# Editing an antibody Fv against ribosomal protein bS6

The target is small ribosomal subunit protein bS6 from Onion yellows phytoplasma.

Target sequence: MKKYEIMYILRPNLDSKDVKKINDTLQNVFLQAPNQILEQNEIGLKDLAYLIDNHKKGYYNWLMVKADNDAVLEFNRIVKITEEIIRFIFIKDKE

Starting Fv, numbered sequentially along each chain: VH: QLQLQESGPGLVKPSETLTLTCTVSGGSLSSSFIYLVWIRQPPGKGLEWIGHIRYGGSTYYNPSLKSRVTVSVDTSKNQFSLKLNSVAATDTALYYCARLFWFYDLLLQSIWGQGTLVTVSS VL: QSALTQPASVSGSPGQSITISCTGTSSDIGSSDLVSWYQQHPGKAPELMIYKVSLRNSGVSDRFSGSKSGNTASLTISGLQAEDEADYYCSSYTSSGTWVFGGGTKLTVL

Modelled complex:
Amino acid sequence: MKKYEIMYILRPNLDSKDVKKINDTLQNVFLQAPNQILEQNEIGLKDLAYLIDNHKKGYYNWLMVKADNDAVLEFNRIVKITEEIIRFIFIKDKE
Amino acid sequence: QLQLQESGPGLVKPSETLTLTCTVSGGSLSSSFIYLVWIRQPPGKGLEWIGHIRYGGSTYYNPSLKSRVTVSVDTSKNQFSLKLNSVAATDTALYYCARLFWFYDLLLQSIWGQGTLVTVSS
Amino acid sequence: QSALTQPASVSGSPGQSITISCTGTSSDIGSSDLVSWYQQHPGKAPELMIYKVSLRNSGVSDRFSGSKSGNTASLTISGLQAEDEADYYCSSYTSSGTWVFGGGTKLTVL
């Protein structure tokens, strides 16, 4: 069990229902014991510092989780097949 | 919803120590990207950064206040605090706390409290 | 005295464009991309409008744009509206971990 901070960015022009579906799907990975969501932050639509997949804006989401290796692998699997996600970053906390 | 609330005395005597506490609800203090900040605004004047603390406990202070100021965090209460020693009338101001989400060089969120007025008077 | 210099006031009519300047040193502005702009309405806390020179915060209208040239950062508000009347502060976060503010600019919409 390790602590991770995850930033994932959705493409712009998604309605709130689509955003909710994607966020629920990703968060559900960490709702099964022994995993835990420590904090979630739907940061919202922002200008991007540079174009990502030809987009000028991105919808930023952040999670802080306690997760085992299986949950991390499953999260990565889902991200890879979710075309609405234009960028993600996994940061392992020292603790 | 993430919210910040300042608390502390509204009146402090000269030469005494001002202590303010900021309570954070709906968000943690332990993220690698969180900056916990104190800013003040004297009546009718501009904004002045006092100091801040970031992940890992590093503290940074305004050089003009550095000898008198301490910022600290209490993660068990989800609070952070400002201590300003030896106050004078020029320390009378509206005091704000803020929680910044600074992801590398991107200031993605800047959430401020409503402010608390502190008057230094005998 | 403020580390960053802003004009004390700027005015414009509805529909016009105005620009607020923010001048500092090369270390504060010239070589720093960590320049932000805040809007403060009377009786309220400052709100972040622009960060990293030109990136808009969530919910900020495209009428607000930021730029930098040399040691001067600029906030431009196009299509001026009555609700834009407020105090505006620039800030810069330096590499030494210090956070400096401009003296503020009162924008009046005539």

All structures and binding outcomes here come from computed models of the complex, not from measurements.

## Round 1: VH G27Y, L108A, Q109H and VL S58Y

What happens when CDR-H1, CDR-H3 and CDR-L2 change together?

Prediction: A large loss, so the starting design remains the current lead. Originally, VH L108 rests against target I43 and Y60, VH Q109 hydrogen-bonds to target N41, and VL S58 to target L45 and K46. The variant cannot be placed reliably, and no single edit can be blamed.

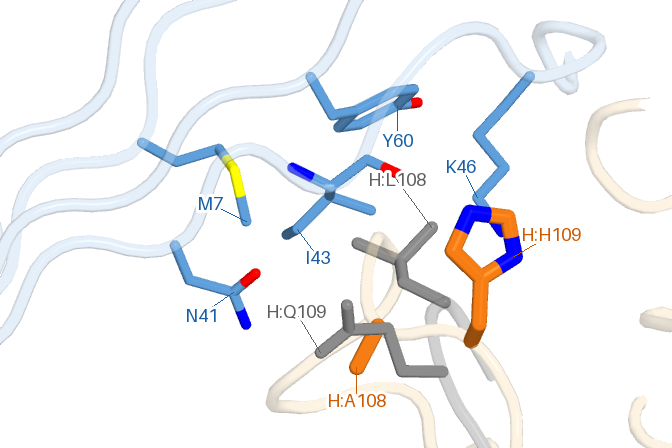
VH L108A and Q109H overlaid on the earlier pose near target N41, I43 and Y60, with old side chains gray, new ones orange and target residues blue. Throughout, dashed lines are the polar contacts of just the one model drawn; some don't hold up in repeat predictions, and the text doesn't count them.

## Round 2: VH S28I

How does a branched hydrocarbon fare in place of this CDR-H1 serine?

Prediction: A gain, and the edit is carried forward. The side-chain hydrogen bond to target E39 goes, but the backbone one stays, and isoleucine nestles against target L38, E39, W62 and M64. Covering this largely hydrophobic patch probably outweighs the lost bonds, including those from VH S32 to target E5.

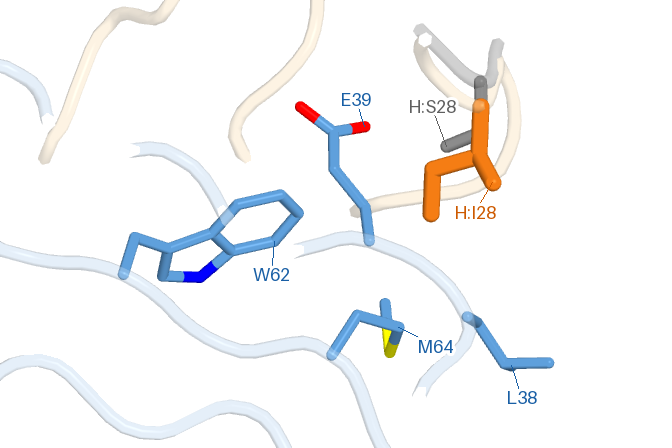
VH S28I beside target L38, E39, W62 and M64.

## Round 3: VL S58Y

What does this CDR-L2 edit do alone?

Prediction: It brings a loss and is dropped. Serine hydrogen-bonds to target K46 and the backbone of I43 and L45, whereas tyrosine only lies against target G44 and L45. A small hydroxyl-bearing side chain seems better matched to this stretch of backbone.

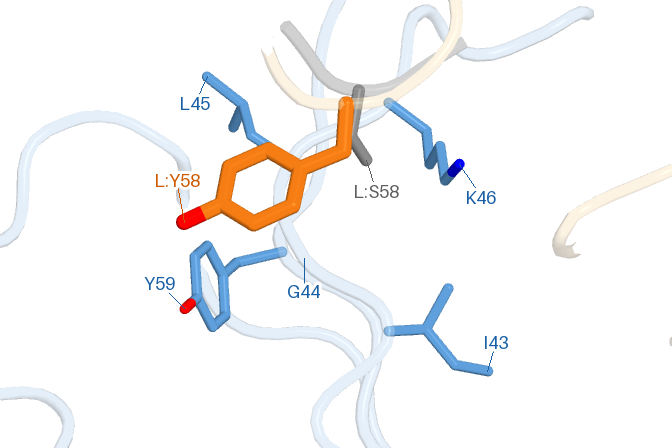
VL S58Y with target I43, G44, L45 and K46.

## Round 4: VH Y104E

What follows from putting an acid here in CDR-H3?

Prediction: Little changes, and the current lead stands. Tyrosine only grazes target I91, while glutamate forms a salt bridge with target R87. Meanwhile, VL L55 and R56 lose contacts with target A49 and D47, which may cancel the benefit.

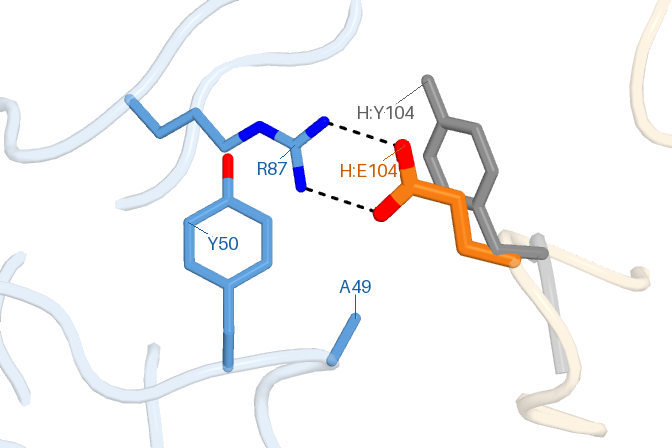
VH Y104E near target A49, Y50 and R87, with the old binder overlaid on the new pose.

## Round 5: VH S31R

How does arginine fare near the target's glutamates?

Prediction: The result is a loss, so serine stays. Serine hydrogen-bonds to target E5 and touches W62. Arginine makes salt bridges with target E5 and E39, but VH I28 loses its packing against E39, and VH F33 against E5. The long side chain may be crowding its neighbours.

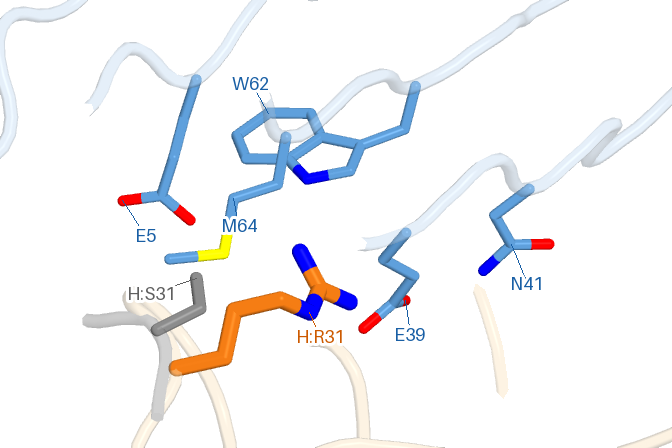
VH S31R among target E5, E39, W62 and M64.

## Round 6: VH S32R

What about arginine one position along?

Prediction: A gain, which joins the current lead. Serine scarcely reaches target E5, while arginine forms salt bridges with both E5 and target D93. Unlike in round 5, no other contact is lost, suggesting that this position has room for a long, positive side chain.

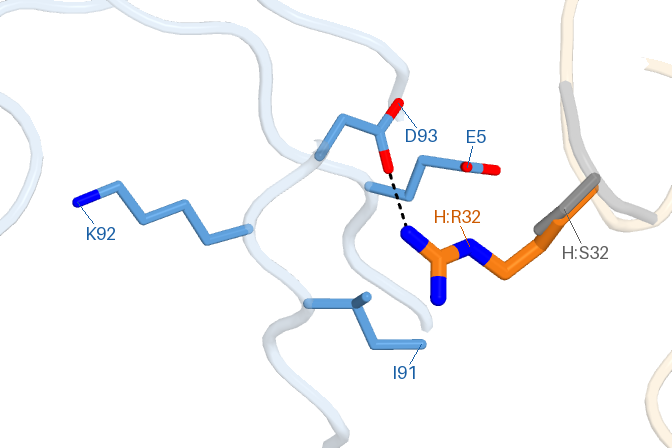
VH S32R with target E5, I91 and D93.

## Round 7: VL L55F

Does an aromatic ring matter at this CDR-L2 position?

Prediction: The design stays about level, and leucine is kept. Leucine already lies against target D47 and A49. Phenylalanine adds target L48, apparently to little effect.

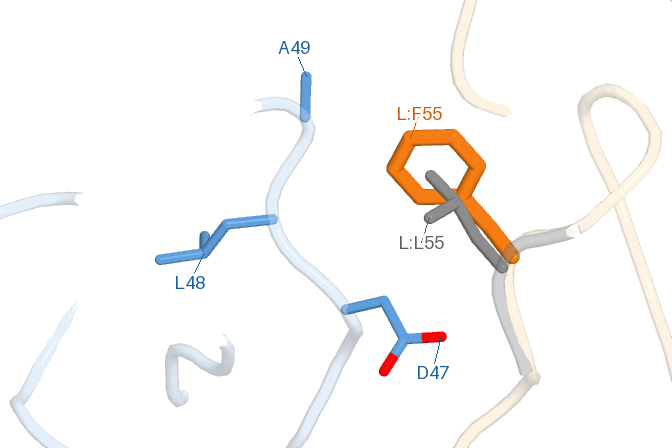
VL L55F beside target D47, L48 and A49.

## Round 8: VH G27R, I34T, F103W and L108G

What comes of reshaping CDR-H1 and CDR-H3 at once?

Prediction: A large loss, and nothing is kept. In the current lead, VH G27 and I34 hardly meet the target, but VH F103 covers target M7 and I89, and VH L108 covers target I43 and Y60. Disturbing that packing is a plausible cause, though the variant has no trustworthy pose to inspect.

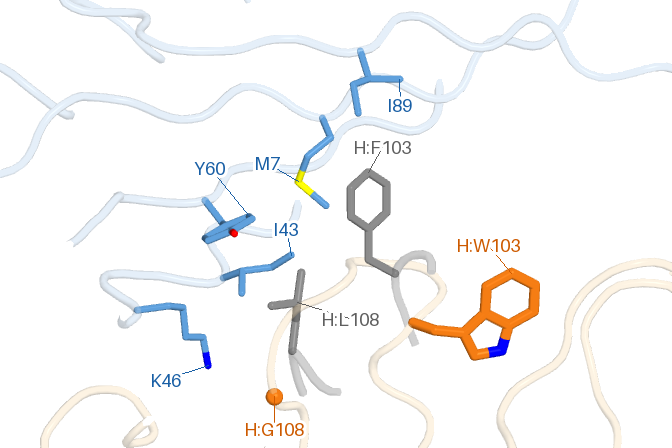
VH F103W and L108G overlaid on the earlier pose near target M7, I43, Y60 and I89.

## Round 9: VH Y104F

Does this tyrosine's hydroxyl count for anything?

Prediction: Removing it makes no real difference, so the current lead is unchanged. Tyrosine just brushes target I91, and phenylalanine holds no consistent contact. Neither ring seems to contribute much.

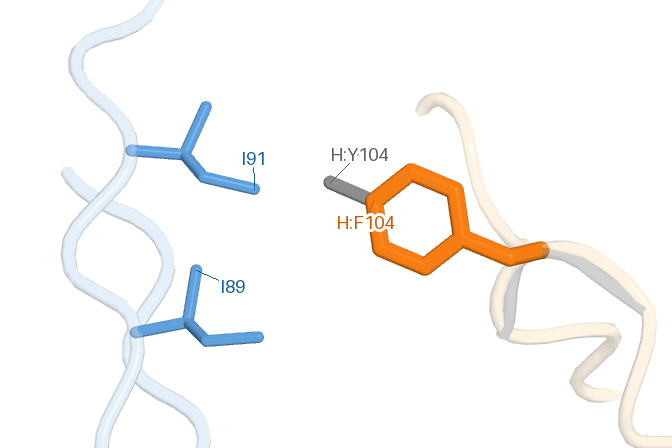
VH Y104F near target I89 and I91.

## Round 10: VH F33Y, Y35H, R54K and Y104E

How does the glutamate fare alongside edits in CDR-H1 and CDR-H2?

Prediction: Together they give a gain, and all four are carried forward. The ring at VH 33 stays against target E5 and trades target I91 for W62. VH E104 pairs with target R87 again, while VH 35 and 54 make no lasting contact before or after.

VH F103 also picks up target Y60 and R87, although VL R56 loses its bonds to target D47. Y104E alone was neutral on an earlier lead, so the credit belongs to the set.

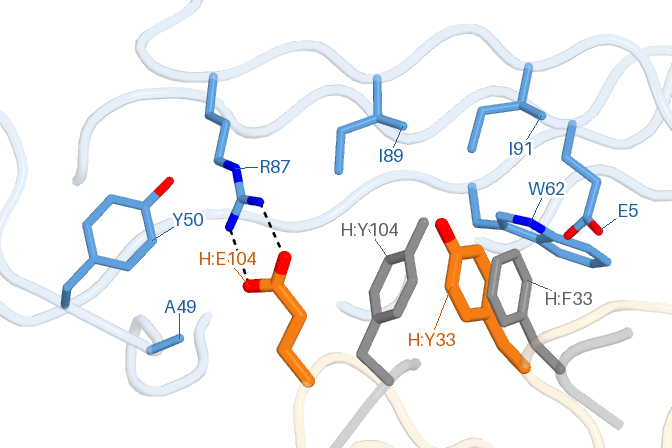
VH F33Y and Y104E with target E5, W62, R87 and I91.

## Round 11: VH G26P, S31L, R32K and F103Y

What if a proline and a leucine accompany two conservative swaps?

Prediction: A large loss follows, and the set is discarded. VH P26 makes no stable contact, and VH L31 lacks serine's hydrogen bond to target E5. VH K32 preserves the salt bridges, but VH Y103 retains only target M7, giving up Y60, R87 and I89. The pose shifts and VH I28 loses contacts too, so the cause cannot be pinned on one edit.

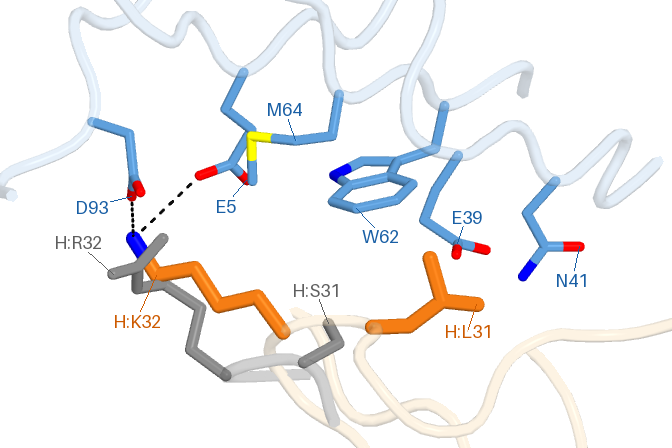
VH R32K and S31L near target E5, E39, W62 and D93, with the old binder overlaid on the new pose.

## Round 12: VL L55F

Does this phenylalanine behave differently in the current lead?

Prediction: Again the outcome is essentially flat, and leucine remains. Both side chains now touch only target D47, so the larger ring appears to offer nothing extra.

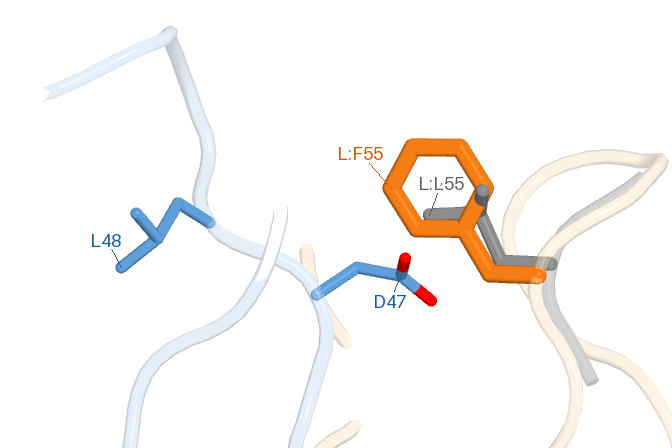
VL L55F beside target D47 and L48.

## Round 13: VH F101Y

What does one added hydroxyl do to this CDR-H3 ring?

Prediction: It causes a large loss, so phenylalanine stays. Phenylalanine sits among target M7, I43 and W62. Tyrosine hydrogen-bonds to target E5 and W62 but leaves I43, and VH R32 loses its backbone bond to E5. The hydroxyl probably fits this hydrophobic site poorly, even with bonding partners available.

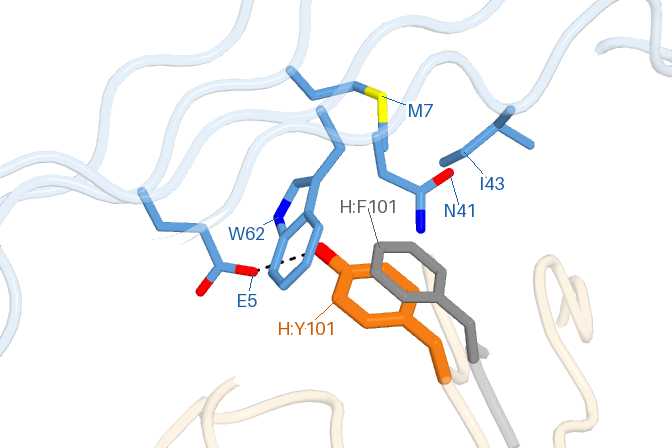
VH F101Y among target E5, M7, I43 and W62.

## Round 14: VH L100Y

How does tyrosine fare at the neighbouring position?

Prediction: There is no appreciable change, and the edit is not kept. Neither residue steadily touches the target, which likely explains the indifference.

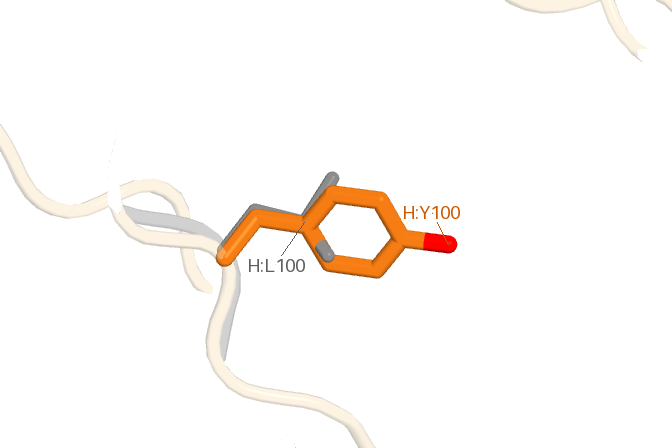
VH L100Y, with no target residue close enough to draw.

## Round 15: VH S30P

What is the effect of proline here in CDR-H1?

Prediction: A loss, leaving the current lead in place. Both residues merely skim target M64, but nearby VH I28 loses its packing against target L38 and E39 and its backbone bond to E39. Proline's constrained backbone may reshape the loop.

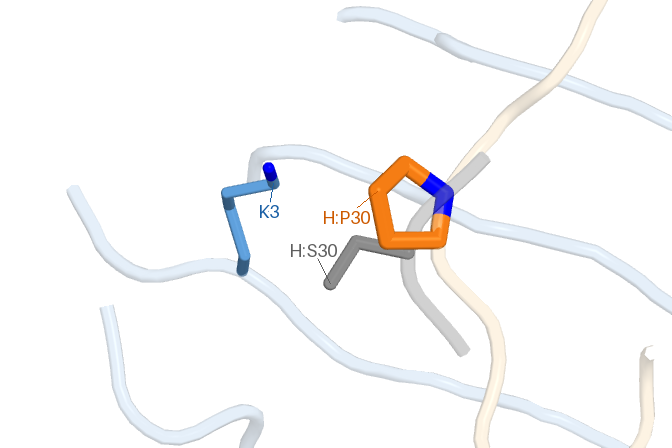
VH S30P near target K3.

## Round 16: VH I28E, S30Y, R32Q and L108Y

What happens when charges change and two tyrosines come in?

Prediction: The loss is large, and no edit is retained. With no dependable pose, any explanation is tentative. VH E28 would put an acid beside target E39, VH Q32 cannot form salt bridges with target E5 and D93, and VH Y108 adds bulk near target I43 and Y60.

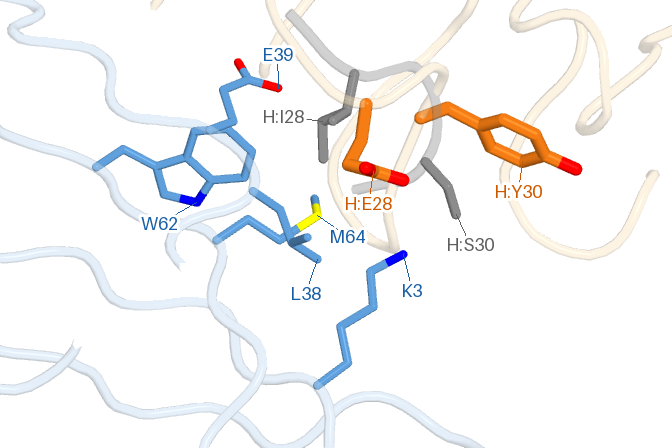
VH I28E and S30Y with target K3, L38, E39, W62 and M64.

## Round 17: VH L108W

How does tryptophan compare with this CDR-H3 leucine?

Prediction: It produces a large loss, so leucine is retained. Tryptophan keeps the packing against target I43, K46 and Y60 and adds M7, but the backbone hydrogen bond to K46 disappears. VH L106 and Q109 also lose contacts, suggesting that the bulky ring displaces the loop.

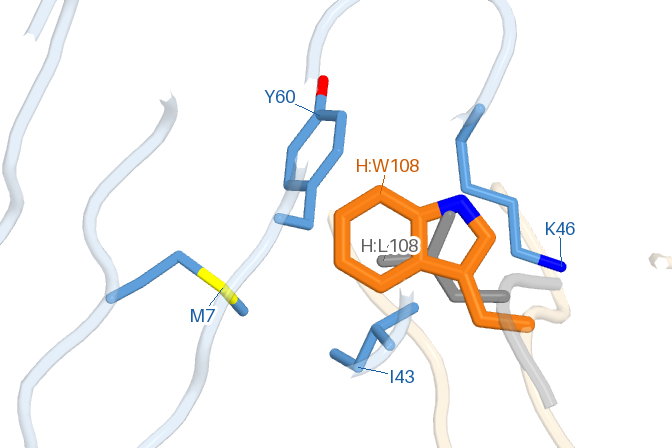
VH L108W among target M7, I43, K46 and Y60.

## The resulting design

The best design is that of round 10, a large predicted gain over the start. It carries VH S28I, S32R, F33Y, Y35H, R54K and Y104E, with VL unchanged.

Final sequences: VH: QLQLQESGPGLVKPSETLTLTCTVSGGILSSRYIHLVWIRQPPGKGLEWIGHIKYGGSTYYNPSLKSRVTVSVDTSKNQFSLKLNSVAATDTALYYCARLFWFEDLLLQSIWGQGTLVTVSS VL: QSALTQPASVSGSPGQSITISCTGTSSDIGSSDLVSWYQQHPGKAPELMIYKVSLRNSGVSDRFSGSKSGNTASLTISGLQAEDEADYYCSSYTSSGTWVFGGGTKLTVL

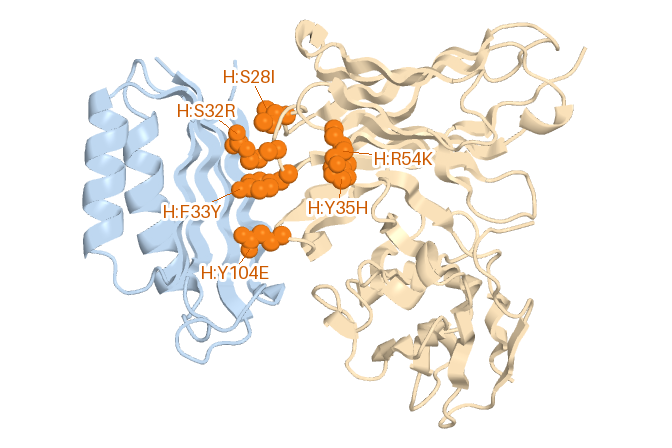
The whole final complex, with the target pale blue, the binder pale orange and side chains that differ from the start as orange spheres.

## What this target wants from a binder

The predictions favor closely fitted hydrophobic side chains: VH F101, F103 and L108 over target M7, I43, Y60, W62 and I89, and VH I28 against target L38, W62 and M64.

Around these, they favor arginine at VH 32 for target E5 and D93, and small hydrogen-bonding serines at VH 31 and VL 58. VH R99 and E104 pair with target E39 and R87 respectively, although the former is untested and the latter shows no gain alone. VH 100, VH 104 and VL 55 tolerate the edits tried.

The predictions disfavor a hydroxyl on VH F101, tryptophan at VH 108, proline at VH 30, arginine at VH 31 and tyrosine at VL 58. In these models, a new contact seldom pays when it displaces an established one.